User: A phenylalanine on a strand of my target, a multiubiquitin domain-containing protein from Sulfurimonadaceae, faces a helical minibinder of 93 residues.

Target: MSNLENNRDNIPGKEKEFTIIIGANSFIYTEKEISYEKVVELAGVPVGENTMVTVAYERGEHGKSGNLVIGELVKVKEGMFFHVEPTNRS

Starting binder: SYLARRRRRLERKVDKLYDRLVDFSDELFESDAPNAPEFIAEARKLVVRFAHLAMKIIAKARLSRRELDEYFRRARRISKDLSELIERWRASQ

Here is the predicted structure of the unmutated complex.
């Protein structure tokens, strides 16, 4: 029963894929937004008890640059890149 | 100063190149042509090269003449490679 109709209108839509760059590495990302926590995870930066992690981005929405803080999301754009820098502040 | 003006010129060239990359990527991604995935992959390589160049430019408050010469050359090369990729795409449609 389920295959009796061959519906050519059921062509799957493409998910938008974004090329994002985090440090020296590139990633294909398919969500419309990315979190601070996800960027830090993808960066692979070791996070210790006394480590602050600064996340900055370039080429965001409307070409904007900015900082991404804990708990924040930012809209993903093609070619957007992130600078992730651990700092040790006592 | 001379170097500061050159840097701003580089930044404008880079901004225009970015717009071209995004516009082309959008065109490819919206296409239903069976050869689009191959071009998407090539365009993505240019986006990565572009991003690494852009990162170098913003990494320092001041760029030397040697750095500016290098970054202009890299931007021109990416622009040329993009133009050639666009031509190949158009010819294949």
């Amino acid at each position: 029963m389920s295959n009796l109709e061959n519906n050519r209108d059921n062509i799957p839509g493409k998910e938008k894929e974004f090329t994002i760059i985090i440090g020296a590495n590139s990633f294909i990302y398919t969500e419309k937004e990315i979190s601070y926590e996800k960027v830090v995870e993808l960066a692979g930066v070791p996070v210790g008890e006394n480590t602050m992690v600064t996340v900055a981005y370039e080429r965001g929405e409307h070409g904007k640059s900015g900082n991404l803080v804990i708990g924040e999301l930012v809209k993903v754009k093609e070619g957007m890149f992130f600078h992730v820098e651990p700092t040790n502040r006592s | 100063s001379y170097l500061a003006r050159r840097r701003r010129r580089l930044e404008r060239k880079v901004d225009k190149l970015y717009d071209r990359l995004v516009d082309f990527s959008d065109e490819l991604f919206e296409s239903d042509a069976p050869n689009a995935p191959e071009f998407i992959a090539e365009a993505r390589k240019l986006v990565v090269r572009f991003a690494h160049l852009a990162m170098k430019i913003i990494a320092k408050a001041r760029l030397s003449r040697r750095e500016l010469d290098e970054y202009f050359r890299r931007a021109r090369r990416i622009s040329k490679d993009l133009s050639e990729l666009i031509e190949r795409w158009r010819a294949s449609q």

How should I read the outcomes?

Advisor: Every structure and outcome here reflects a model's prediction of the interface, not a measurement. Each design mutates the reference, the best binder so far, and is compared with it.

User: What does Val48Leu/Met55Leu do?

Advisor: On helix 2, Val48 grazes target Thr19 and Ser26, while Met55 rests against target Gly23 and Phe81. The model finds this design far less likely to bind and cannot place it reliably. Either mutation could be responsible.

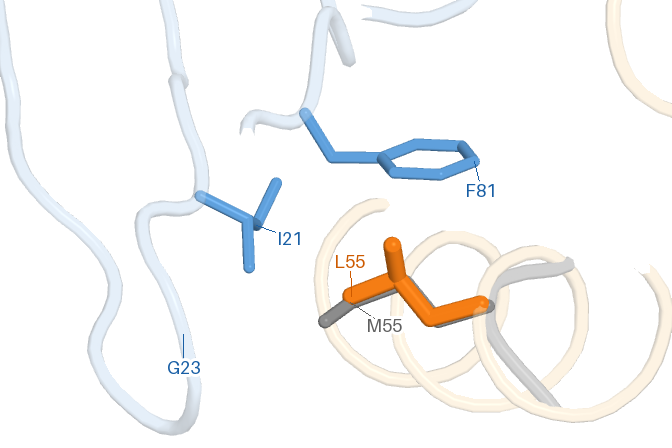
Met55Leu overlaid on the earlier pose, with the old side chain gray, the new one orange, and target Ile21, Gly23 and Phe81 blue. In every panel, a dashed line is a polar contact in that particular model; some don't hold up in repeat predictions, and the text doesn't count them.

User: And Val48Leu alone?

Advisor: This changes only the light contact with target Thr19 and Ser26. Predicted binding is again far less likely, with no dependable pose, suggesting little room for a larger side chain.

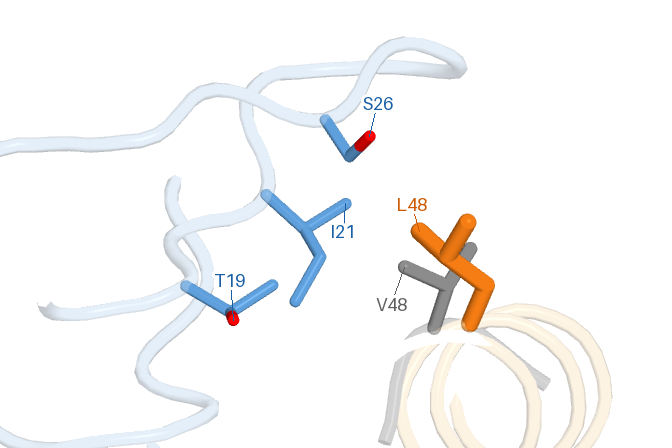
Val48Leu beside target Thr19, Ile21 and Ser26.

User: What about Asp15Asn/Asp26Glu/Phe29His, on helix 1?

Advisor: Asp15 and Asp26 form salt bridges with target Arg59 and Lys16, respectively. Phe29 lies along target Lys14, Glu15 and Lys16, its backbone hydrogen-bonding to Lys14. By the model, binding becomes less likely. Asn15 hydrogen-bonds to target Arg59, Glu26 has no steady partner, and His29 only brushes target Lys14 and Glu17. Lost charge pairing and packing may both matter.

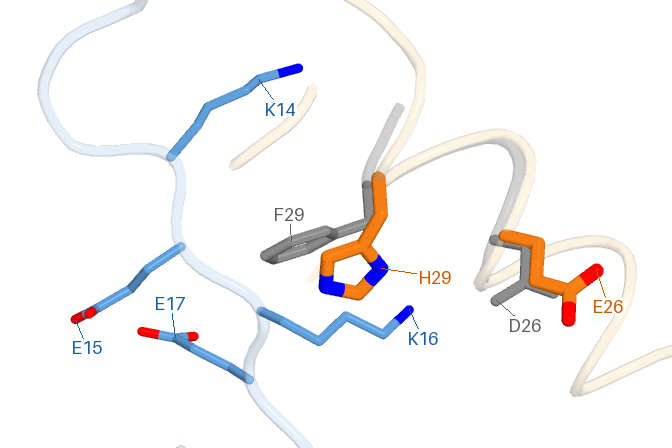
Phe29His and Asp26Glu near target Lys14 through Glu17.

User: Phe29Glu/Ala51Asn/Ile58Lys?

Advisor: Phe29 covers that target loop; on helix 2, Ala51 meets target Ile21, and Ile58 meets target Glu58 and Phe81. This design is much less likely to bind, by the model, and lacks a reliable pose. Making three nonpolar contacts polar plausibly costs too much.

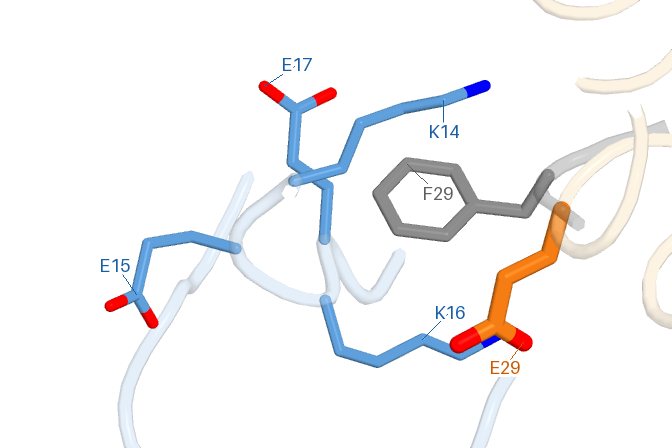
Phe29Glu overlaid on the earlier pose, with target Lys14 through Glu17.

User: How does Ser25Arg/Val48Phe fare?

Advisor: Ser25, on helix 1, just reaches target Glu78, and Val48 skims target Thr19 and Ser26. The predicted chance of binding falls sharply, and no clear pose emerges. Crowding at 48 would fit the leucine result, though arginine may contribute.

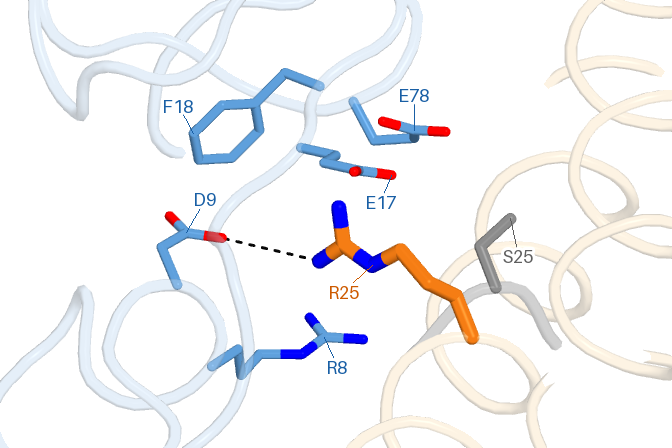
Ser25Arg with target Arg8, Glu17 and Glu78.

User: And Ser25Asn?

Advisor: The same serine, at the edge of target Glu78, becomes an amide. The model rates this more likely to bind, making it the reference. Asn25 sits more fully against Glu78, which may explain the gain, although binder Phe29 loses its hydrogen bond to target Lys14 and its packing against Glu15.

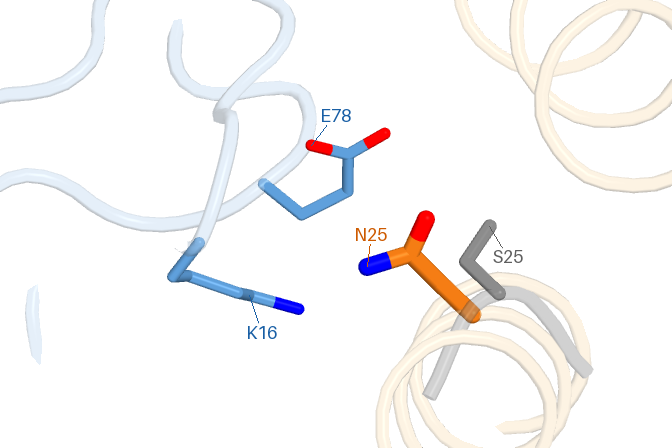
Ser25Asn with target Lys16 and Glu78.

User: What happens with Tyr18Ile?

Advisor: Tyr18, on helix 1, leans on target Arg59 and hydrogen-bonds to the backbone of target Glu78. Binding is predicted to be less likely. Isoleucine keeps the Arg59 contact but has no hydroxyl for that bond. This apparently outweighs new contacts from binder Val22 to target Glu78 and binder Asp32 to target Lys14.

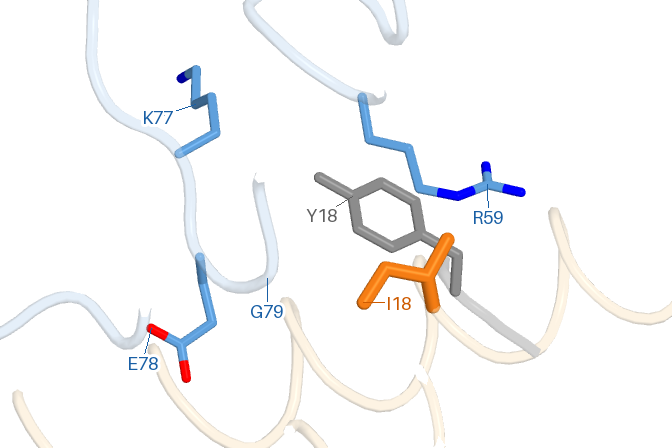
Tyr18Ile with target Arg59, Glu78 and Gly79.

User: Ala51Asp/Met55Tyr?

Advisor: Ala51 touches target Ile21, and Met55 touches target Phe81. The pair leaves binding far less likely in the model, without a trustworthy pose. Charge or extra bulk could each disrupt this hydrophobic patch.

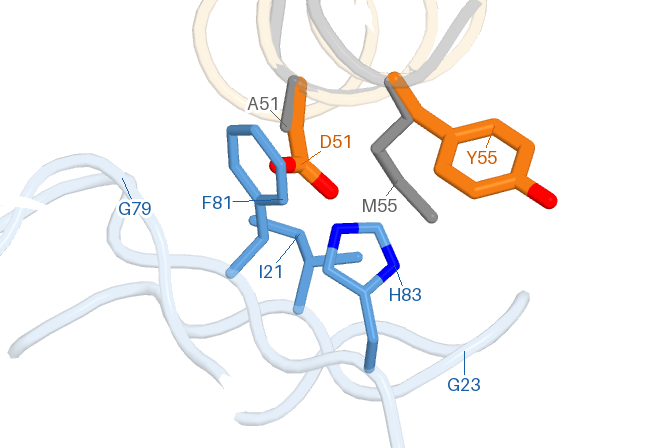
Ala51Asp/Met55Tyr overlaid on the earlier pose, with target Ile21, Phe81 and His83.

User: How about Phe29His/Ile58Val?

Advisor: Phe29 now lies against target Lys16 and Glu17, and Ile58 against target Glu58 and Phe81. The model considers this design less likely to bind. His29 only grazes the loop, and Val58 retains just Phe81, so thinner packing at either position may be the cause.

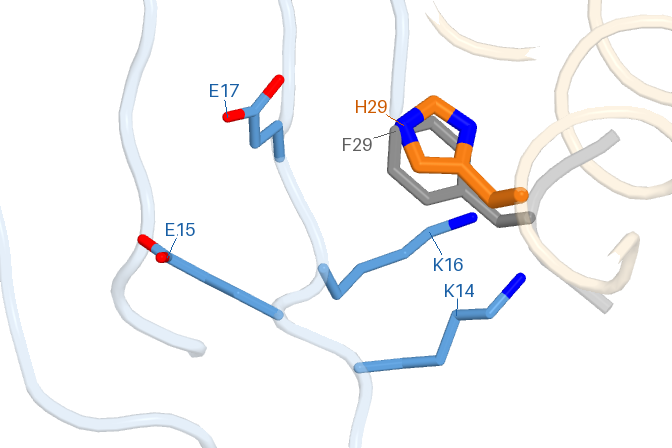
Phe29His beside target Lys14 through Glu17.

User: Val14Trp/Phe29Asp?

Advisor: Val14, on helix 1, brushes target Arg59, while Phe29 covers target Lys16 and Glu17. Modelled binding becomes much less likely. With no reliable pose, the effects of added bulk and a lost ring cannot be separated.

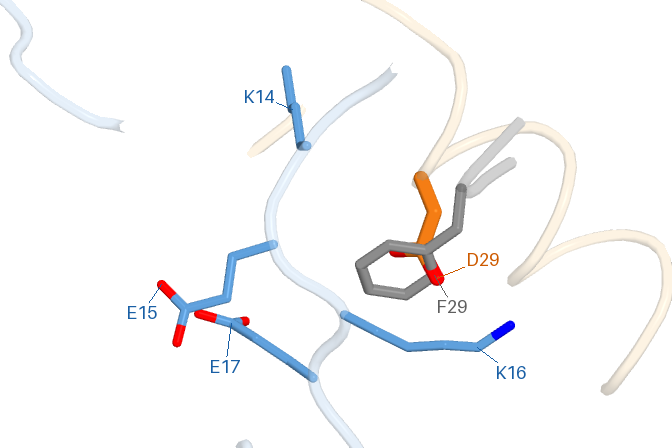
Phe29Asp beside target Lys14 through Glu17.

User: What does Ala61Pro do?

Advisor: Ala61 sits in a loop with no steady target contact. Binding is about as likely as before, by the model. Proline finds no partner either, and the reference stays.

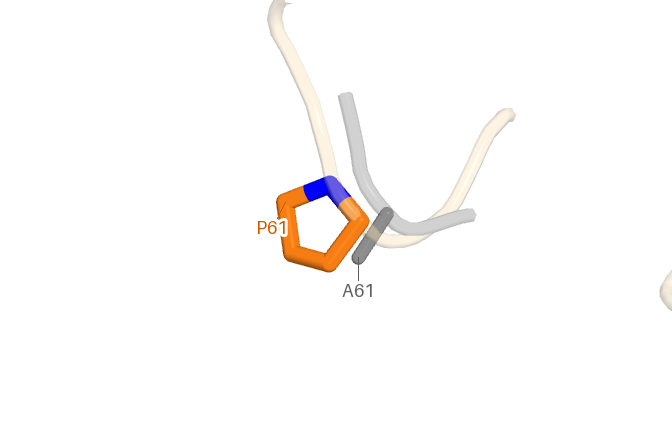
Ala61Pro, with no target residue close enough to draw.

User: And Ala51Leu/Met55Ala?

Advisor: This enlarges the residue on target Ile21 and shrinks the one on target Phe81. The design is far less likely to bind, according to the model, and its placement is uncertain. Keeping both positions nonpolar seems insufficient; shape probably matters too.

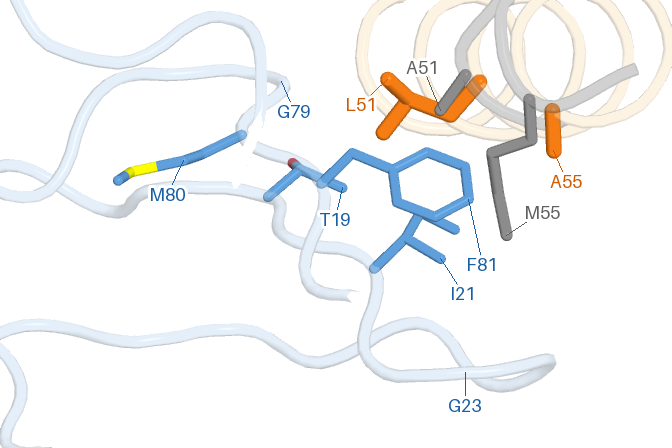
Ala51Leu/Met55Ala with target Thr19, Ile21 and Phe81.

User: What about Asp15Tyr/Arg44Glu?

Advisor: Asp15 pairs with target Arg59. Arg44, on helix 2, forms a salt bridge with target Glu17, hydrogen-bonds to target Thr19, and rests on Thr19 and Ile28. The prediction makes binding far less likely, with no settled pose. Removing both salt bridges is one possible explanation.

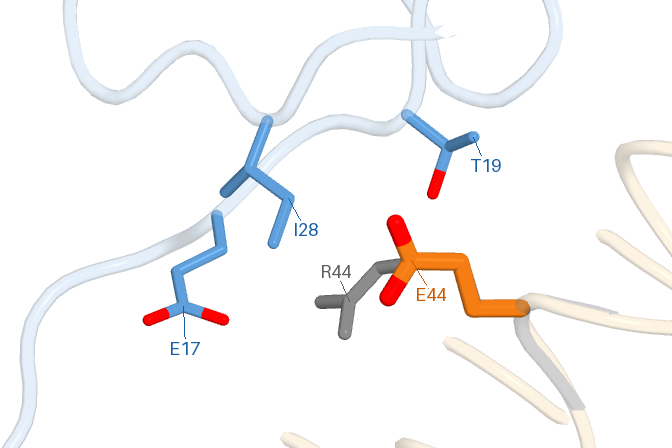
Arg44Glu overlaid on the earlier pose, with target Glu17, Thr19 and Ile28.

User: Arg44Glu/Phe50Leu?

Advisor: Arg44 has those same contacts, and Phe50, also on helix 2, skims target Arg59. This design is more likely to bind, by the model, and becomes the reference. The local contacts don't explain it: Glu44 lies near the like-charged target Glu17, and Leu50 has no steady partner.

Elsewhere, binder Asn25 gains a hydrogen bond to target Lys16, and binder Tyr18 settles against target Gly79, moving its hydrogen bond there from Glu78. Those shifts may help. The result also casts suspicion on Asp15Tyr in the previous design.

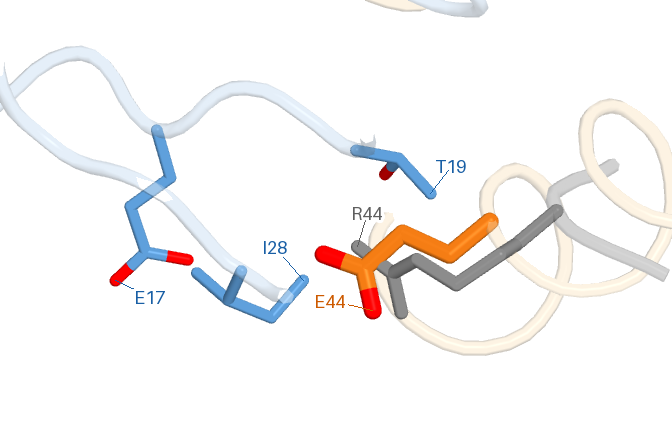
Arg44Glu with target Glu17, Thr19 and Ile28.

User: How does Phe29Tyr/Leu50Asp/His52Phe fare?

Advisor: Phe29 contacts target Lys16 and Glu17, Leu50 is unengaged, and His52, on helix 2, grazes target Ile21, Gly23 and Ala24. The model judges binding more likely, so all three enter the reference. Tyr29 rests on target Lys16, Asp50 forms a salt bridge with target Arg59, and Phe52 covers target Ile21 and Ala24. Binder Tyr18's hydrogen bond returns to target Glu78. The charge pair and added hydrophobic contact are plausible contributors, though neither is isolated.

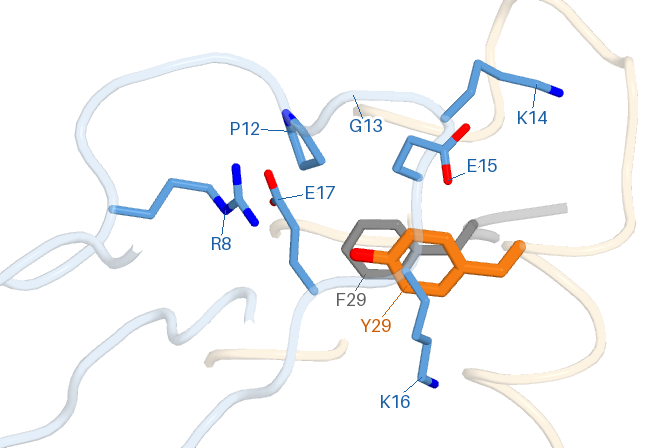
Phe29Tyr with target Arg8 and Pro12 through Glu17.

User: Val14Met/Ser31Gln?

Advisor: Val14 lightly touches target Arg59, and Ser31, in a loop, now has no steady contact. The predicted likelihood of binding is essentially unchanged, so the reference stays. Neither replacement engages the target further, and binder Tyr18 loses its packing against target Gly79.

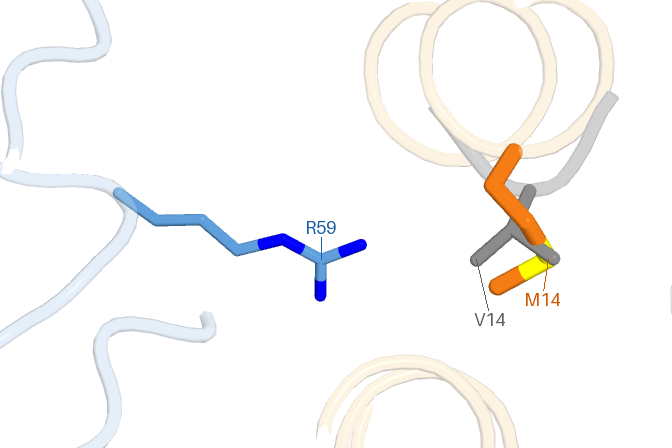
Val14Met beside target Arg59.

User: Which design is best overall?

Advisor: The one carrying Ser25Asn/Phe29Tyr/Arg44Glu/Phe50Asp/His52Phe. By the model, it is far more likely to bind than the start, and its interface is confidently predicted.

Final binder: SYLARRRRRLERKVDKLYDRLVDFNDELYESDAPNAPEFIAEAEKLVVRDAFLAMKIIAKARLSRRELDEYFRRARRISKDLSELIERWRASQ

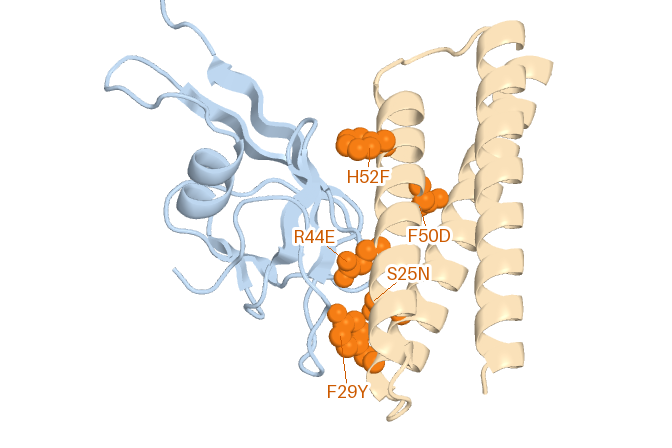
The final complex, with the target pale blue, the binder pale orange and side chains that differ from the start as orange spheres.

User: So what does this target want from a binder?

Advisor: The predictions favor a closely fitted nonpolar face on helix 2. Binder Ala51, Phe52, Ala54, Met55 and Ile58 cover the patch around target Ile21, Phe81 and His83, while binder Val47 and Val48 meet target Thr19 and Ser26. Binder Pro37, Ile40 and Ala41 cover target Pro12, though no mutation tests them.

Around that face, they favor tyrosine at binder 18 to reach the target backbone, asparagine at 25 for target Lys16 and Glu78, and phenylalanine or tyrosine at 29. Acidic side chains at binder 26, 44 and 50 pair with target Lys16, Arg8 and Arg59, respectively.

The clearest things to avoid are enlarging binder Val48 and giving up Tyr18's hydrogen-bonding ring. Designs that put bulk or charge at 51, or replace Asp15, Met55 or Ile58, are also predicted to be less likely to bind, but that evidence comes only from combined mutations.